# Minibinder designs against a Streptococcus sanguinis NTP pyrophosphohydrolase

Target, an NTP pyrophosphohydrolase from Streptococcus sanguinis, possibly a single domain: MTVKLISHTLIEKEGKYLLIKRSKIKRGLPNVYPSYWDIPGGSVEENELPREAALREAMEEVNQKILIDKIIHEDSQFDASKDTVFTRLVYAGRITEQRDIILVP

Starting binder: EAEAFDAVLPFPPGNGRLPAWVLEAIFDLLGATEAERREARAAHRSSSGDPNTALEASDDETVWLQFPEAARRRRARRRRRQ

Structure prediction before any mutation:
Amino acid sequence: MTVKLISHTLIEKEGKYLLIKRSKIKRGLPNVYPSYWDIPGGSVEENELPREAALREAMEEVNQKILIDKIIHEDSQFDASKDTVFTRLVYAGRITEQRDIILVP
Amino acid sequence: EAEAFDAVLPFPPGNGRLPAWVLEAIFDLLGATEAERREARAAHRSSSGDPNTALEASDDETVWLQFPEAARRRRARRRRRQ
């Protein structure tokens, strides 16, 4: 059994928090939960700490440079088809400079 | 096993496709009381939670979610006690 980490950040600006809509297609294949609301984030890569992944994904997915304040939530689910536990680490974070929100597919 | 949280809740404007884990993360961020969580979950379930209505929602692919006024009032009250 494998454990894989996914880092997410609830990004705050002026008392509001950013959600994004999941794409219908991902890497040429139908995505799961298409068009559902999601928190910006993604898989923690090799040789990467979860907070580093949170910072990277904010820039990659929504063009935002952020500061992580703290971890606020954990969610874990077992995917039997992959024999893997997926664990989401959800942070609270803040925008550190003004940038346009640009959702990258 | 305990039921996973429902995937449909009308928090974002114009659709009800909010996964339960996202809702729980928001609750944890806000410090929602158990009573507030139960009320919100019940409202989510009673909306019939049909994702098909989300297909008629806004085409926006991002949203800045504004939190409920009760959570803001709770934080303001706590600060005043300082």

All structures here were modeled, and every effect on binding is a prediction, not a measurement.

## Design 1

The starting binder, as the current lead, received L to T at position 18, D to L at 28, E to Q at 61 and L to Q at 65. L18 had grazed target L19 and W37, and D28 had hydrogen-bonded to target H73. E61 and L65 had paired backbones with target K21 and Y17 and packed against L103 and L19, respectively.

The design was predicted to bind far more weakly. No reliable pose emerged, so no single replacement could be blamed.

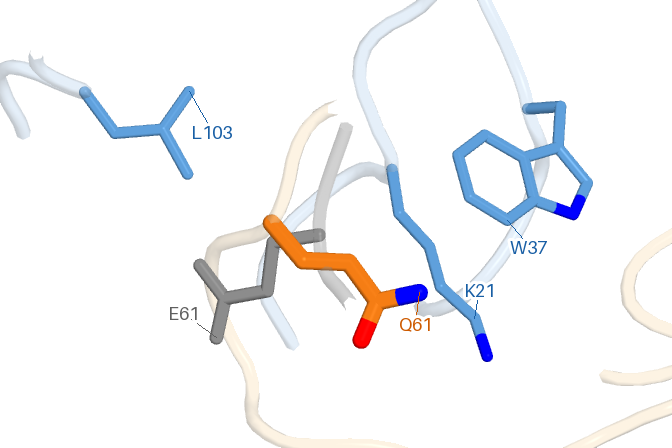
E to Q at position 61 near target K21, W37 and L103, with the old side chain gray, the new one orange and target residues blue. Dashes in these pictures mark polar contacts in a single prediction; the text goes by what most predictions agree on, which may be fewer bonds.

## Design 2

F to I at position 67 replaced a loop residue resting on target Y17. Predicted binding was essentially unchanged. Isoleucine kept the contact, suggesting that it did not require an aromatic ring.

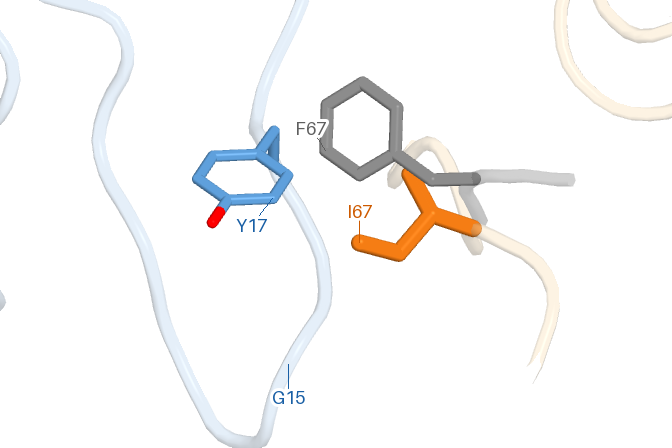
F to I at position 67, with target G15 and Y17.

## Design 3

This design combined R to P at position 17 with W to S at 21. Loop residue R17 had lain against target S35 and Y36 and hydrogen-bonded to the backbones of P34 and W37. W21, in the first helix, had covered target H8, I39, D75 and R88.

The pair was expected to hurt badly, and the model could not place the binder confidently. Losing tryptophan's broad surface was a plausible, unisolated cause.

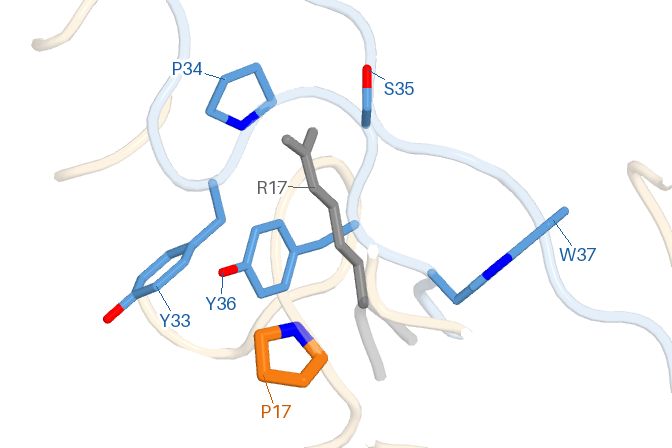
R to P at position 17, overlaid on the earlier pose beside target Y33 through W37.

## Design 4

E to D at position 56 and D to T at 59 altered loop residues with no steady target contact. Together they made little predicted difference. In a shifted pose, D56 formed a backbone hydrogen bond with target K26 and T59 met target I20. Binder R17 and E61 lost contacts with target P34 and L103, perhaps offsetting those gains.

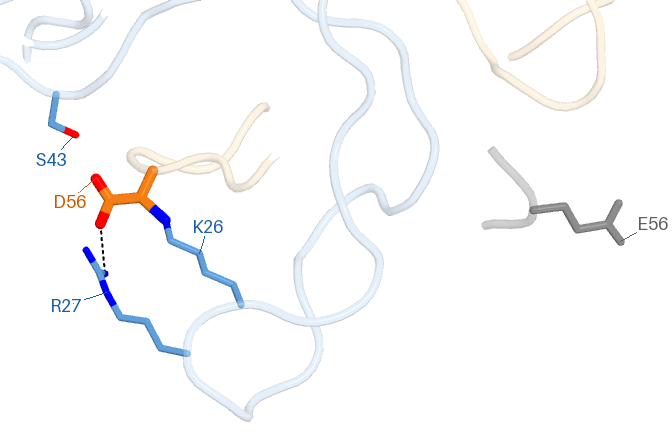
E to D at position 56 near target K26, R27 and S43, with the old binder overlaid on the new pose.

## Design 5

R to P at position 17, along target P34 through W37, was paired with F to I at 67, against target Y17. The design was predicted to bind about as well as the current lead. P17 gave up target P34 and S35 but kept the Y36 packing and W37 backbone bond, and I67 stayed on Y17. Arginine thus seemed dispensable, pointing to the tryptophan's loss in design 3.

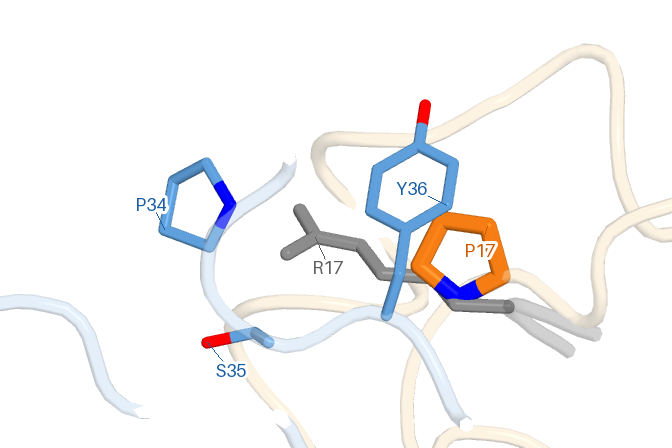
R to P at position 17, with target P34, S35 and Y36.

## Design 6

P to L at position 12, a loop site without steady contact, accompanied W to S at 21, which had covered target H8, I39, D75 and R88. Weaker binding was predicted. L12 found no partner, and S21 made only a hydrogen bond to target R88, probably a poor substitute for the ring's packing.

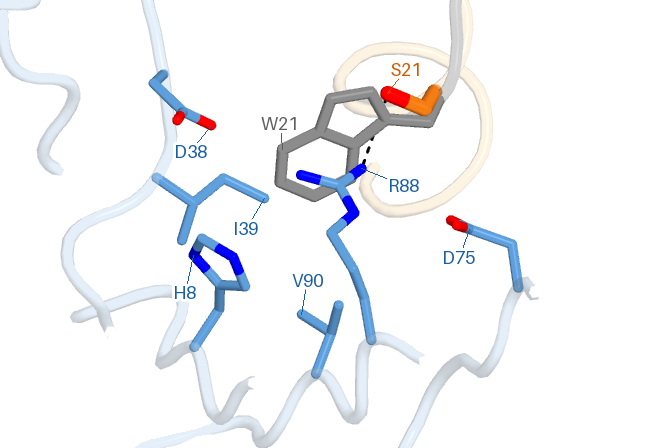
W to S at position 21, with target H8, I39, D75 and R88.

## Design 7

The replacements were A to M at position 7, A to N at 25, D to P at 28 and L to I at 29. A7 had lacked steady contact. In the first helix, A25 had touched target H73 and V90, D28 had bonded to H73, and L29 had packed against L10, Y17 and I72.

The set was expected to hurt. The pose moved: N25 kept only target H73, I29 merely brushed I72 and H73, and M7 and P28 held nothing. Proline may have distorted the helix, though it was not tested alone.

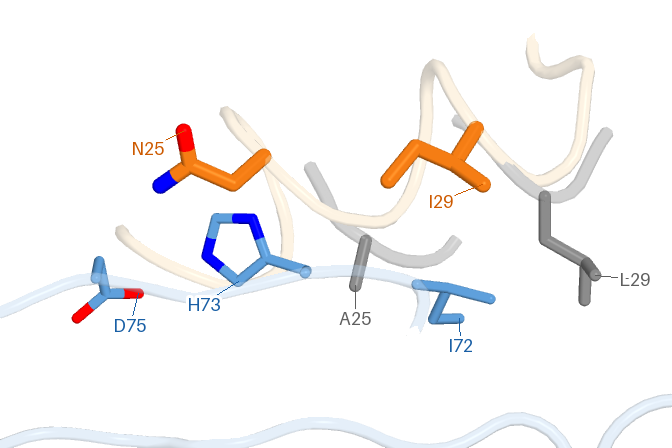
A to N at position 25 and L to I at 29 near target I72, H73 and D75, with the old binder overlaid on the new pose.

## Design 8

This design joined R to P at position 17, L to D at 29, E to D at 56 and D to T at 59. R17 had run along target P34 through W37, L29 had touched target L10, Y17 and I72, and the other two had no steady partners.

It was predicted to bind more tightly and became the current lead, carrying all four replacements forward. D29 kept leucine's neighbors and added a hydrogen bond to target Y17. P17 held target Y36 and W37, while D56 and T59 stayed free. Elsewhere, binder N15 gained a backbone bond with target W37, and binder F67 left Y17. Since the other replacements had appeared in neutral designs, D29 was the likeliest contributor, although it was not isolated.

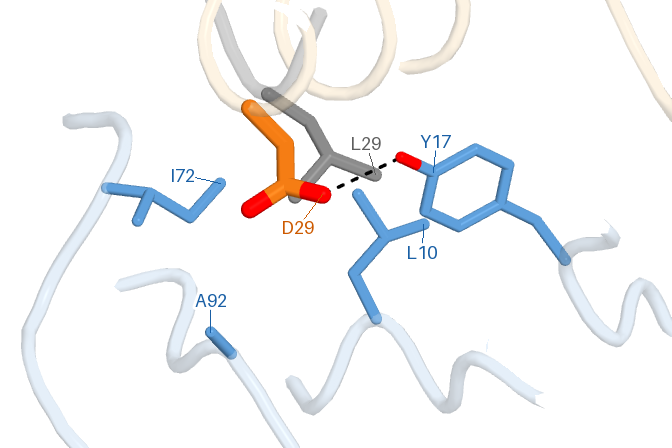
L to D at position 29, with target L10, Y17, I72 and A92.

## Design 9

N to D at position 15 changed the loop residue bonded to target W37, and A to L at 25 enlarged a helix residue against target H73. The pair was expected to hurt. D15 lost its bond, while L25 still touched H73. The pose shifted and binder W21 left target H8 and D75, possibly because leucine crowded the helix face.

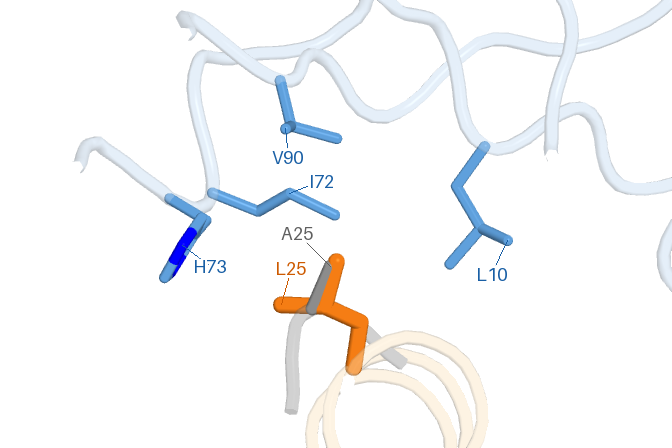
A to L at position 25, with target L10, I72, H73 and V90.

## Design 10

L to A at position 55 shortened a loop residue with no steady target contact. The design was predicted to bind more weakly. In a shifted pose, A55 touched target G42 and S43, a gain that did not explain the decline.

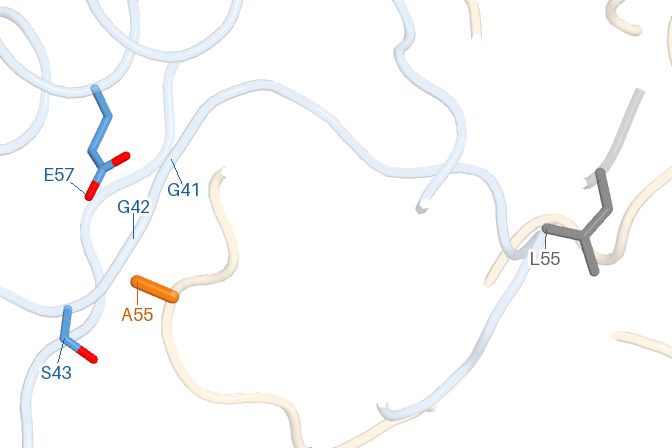
L to A at position 55 near target G42 and S43, with the old binder overlaid on the new pose.

## Design 11

L to M at position 65 altered a strand residue that paired backbones with target Y17 and packed against L19. This was expected to hurt. M65 kept both contacts, but the pose moved and binder N15 lost target W37, even as binder F67 gained G15 through Y17. The more flexible methionine may have seated the strand differently.

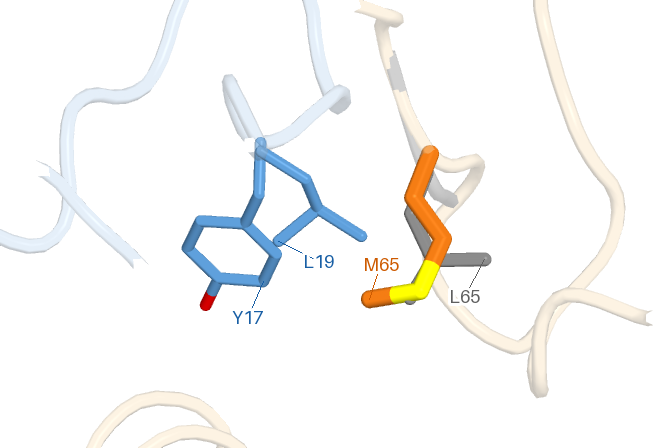
L to M at position 65, with target Y17 and L19.

## Design 12

The replacements were L to S at position 18, W to S at 21, S to L at 48 and A to R at 76. L18 had brushed target L19 and W37, and W21 had covered target H8, I39, D75 and R88. The others lacked steady contacts.

Far weaker binding was predicted, with no dependable pose. Removing two hydrophobic side chains near the target probably contributed.

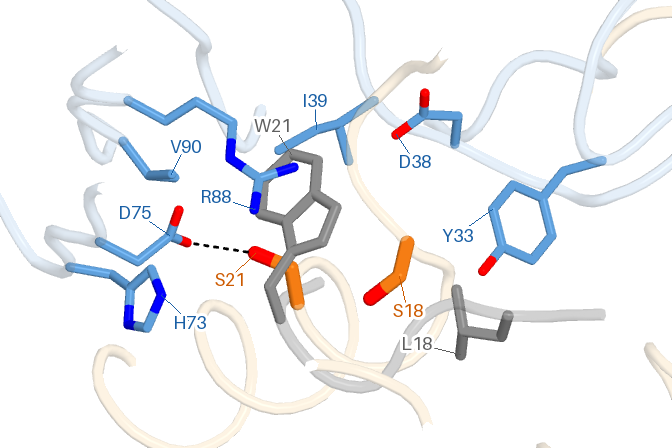
W to S at position 21 and L to S at 18, with target Y33, I39, D75 and R88.

## Design 13

G to A at position 16, W to S at 21, V to L at 63 and F to I at 67 came together. G16 had grazed target S35 and W37, and F67 target G15. W21 had occupied the patch around target I39, while V63 had paired backbones with target L19 and packed against L19 and W37.

The combination was expected to hurt severely, and its placement was uncertain. Serine at 21 was again a suspect, though not the only one.

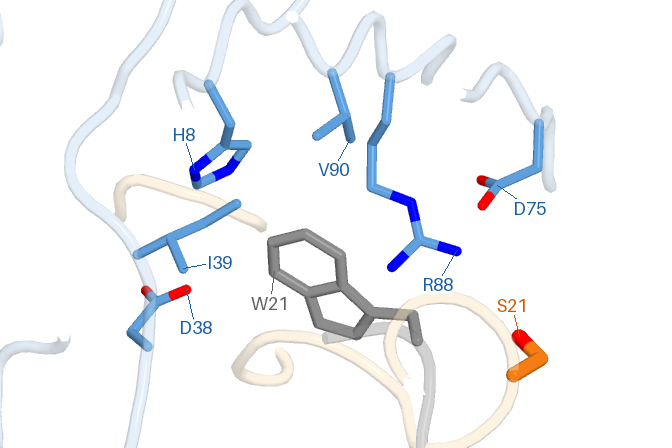
W to S at position 21, with target H8, I39, D75 and R88.

## Design 14

L to W at position 30 enlarged a helix residue lying against target Y17. The design was predicted to bind more weakly. W30 made no steady contact, the pose shifted, and binder N15 lost its bond with target W37. The ring was perhaps too bulky for leucine's place.

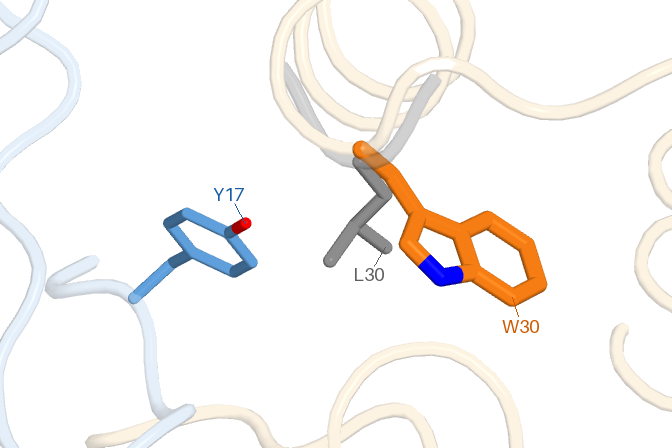
L to W at position 30, with target Y17.

## Design 15

This design made A to N at position 25, L to V at 30, E to Y at 61 and W to Q at 64. A25 had touched target H73, L30 target Y17, and E61 target K21 and L103. Strand residue W64 had spanned target K13, K16, Y17, L18, I95 and I101.

Predicted binding was far weaker, and no trustworthy pose was found. Glutamine probably could not replace so broad a nonpolar contact, but the other replacements may have shared the blame.

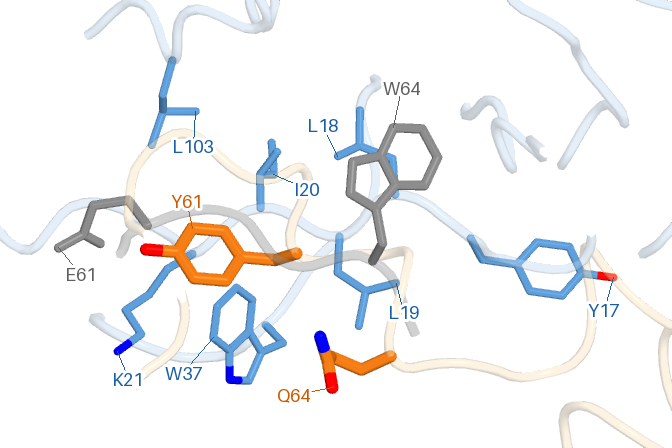
W to Q at position 64 and E to Y at 61, overlaid on the earlier pose beside target Y17 through K21 and L103.

## Design 16

The replacements were F to L at position 11, P to R at 17, W to E at 21 and W to I at 64. F11 had touched target L19 and W37, and P17 target Y36 and W37. W21 and W64 had covered the patches around target I39 and L18, respectively.

The set was expected to hurt greatly and yielded no credible pose. Losing both tryptophans was the likeliest explanation.

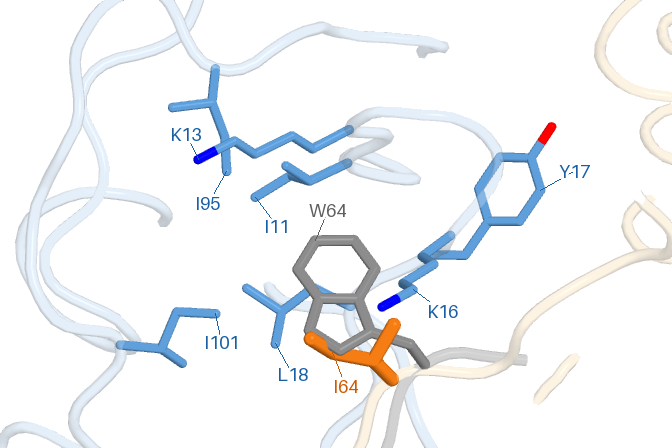
W to I at position 64, with target K13, K16, Y17, L18, I95 and I101.

## Design 17

D to A at position 60 and F to I at 67 altered the loops flanking the binder's strand. D60 had lightly touched target K21 and W37, and F67 target G15.

The design was predicted to bind more tightly and became the current lead with both replacements. A60 formed a backbone hydrogen bond with target K21. I67 packed against target E12, G15, K16 and Y17 and paired backbones with G15. The strand appeared better secured at both ends, although binder D29 now sat near the like-charged target E12. Since I67 had been neutral earlier, the gain may have depended on A60 or on the replacements from design 8.

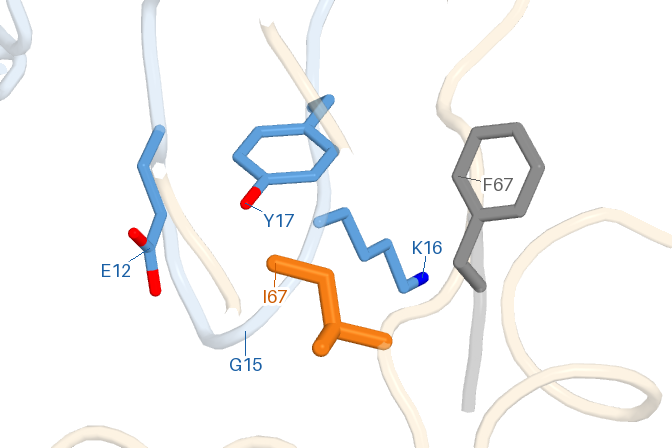
F to I at position 67 near target E12, G15, K16 and Y17, with the old binder overlaid on the new pose.

## Design 18

P to M at position 19 replaced a loop residue that only skimmed target Y36 and W37. It was expected to help and was kept. M19 packed against target R22, Y33, Y36 and D38 and paired backbones with W37. Methionine offers a longer side chain and the backbone NH that proline lacks, and both probably mattered. Binder L18 also settled against target L19 and W37, while binder W21 left D75.

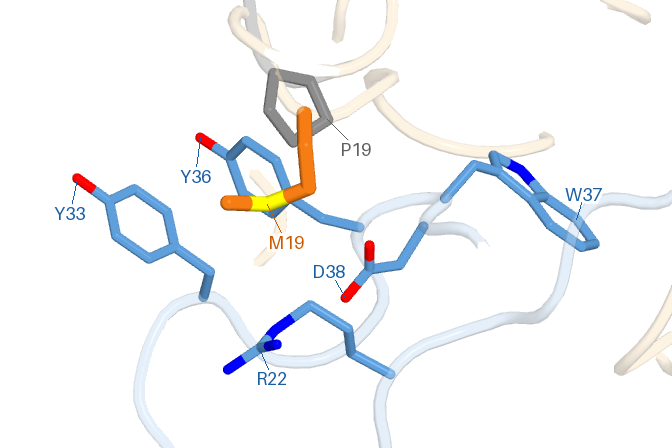
P to M at position 19, with target R22, Y33, Y36, W37 and D38.

## What the predictions favor

Design 18 was the best overall, predicted to bind far more tightly than the starting binder. It carried P17, M19, D29, D56, T59, A60 and I67.

Final binder: EAEAFDAVLPFPPGNGPLMAWVLEAIFDDLGATEAERREARAAHRSSSGDPNTALDASTAETVWLQIPEAARRRRARRRRRQ

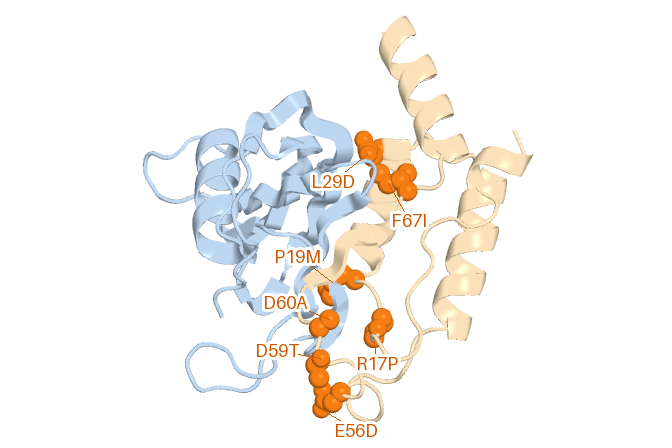
The final complex, with the target pale blue, the binder pale orange and side chains differing from the start as orange spheres.

The predictions favored a binder segment from 61 to 67 pairing backbones with target K21, L19, Y17 and G15. It carried V63 and L65 against target L19, a large aromatic at 64 reaching I95 and I101, and isoleucine at 67, preceded by alanine at 60. A binder loop gripped target Y36 and W37 through N15, P17, L18 and a long nonpolar side chain at 19.

On the first helix, the models favored tryptophan at 21 over target H8, I39 and R88, a small residue at 25, and hydrogen-bond partners at 28 and 29 for target H73 and Y17.

Every design lacking either tryptophan was predicted to bind more weakly, although neither was replaced alone. The predictions also argued against tryptophan at 30, methionine at 65, alanine at 55 and, less certainly, larger residues at 25 or proline at 28.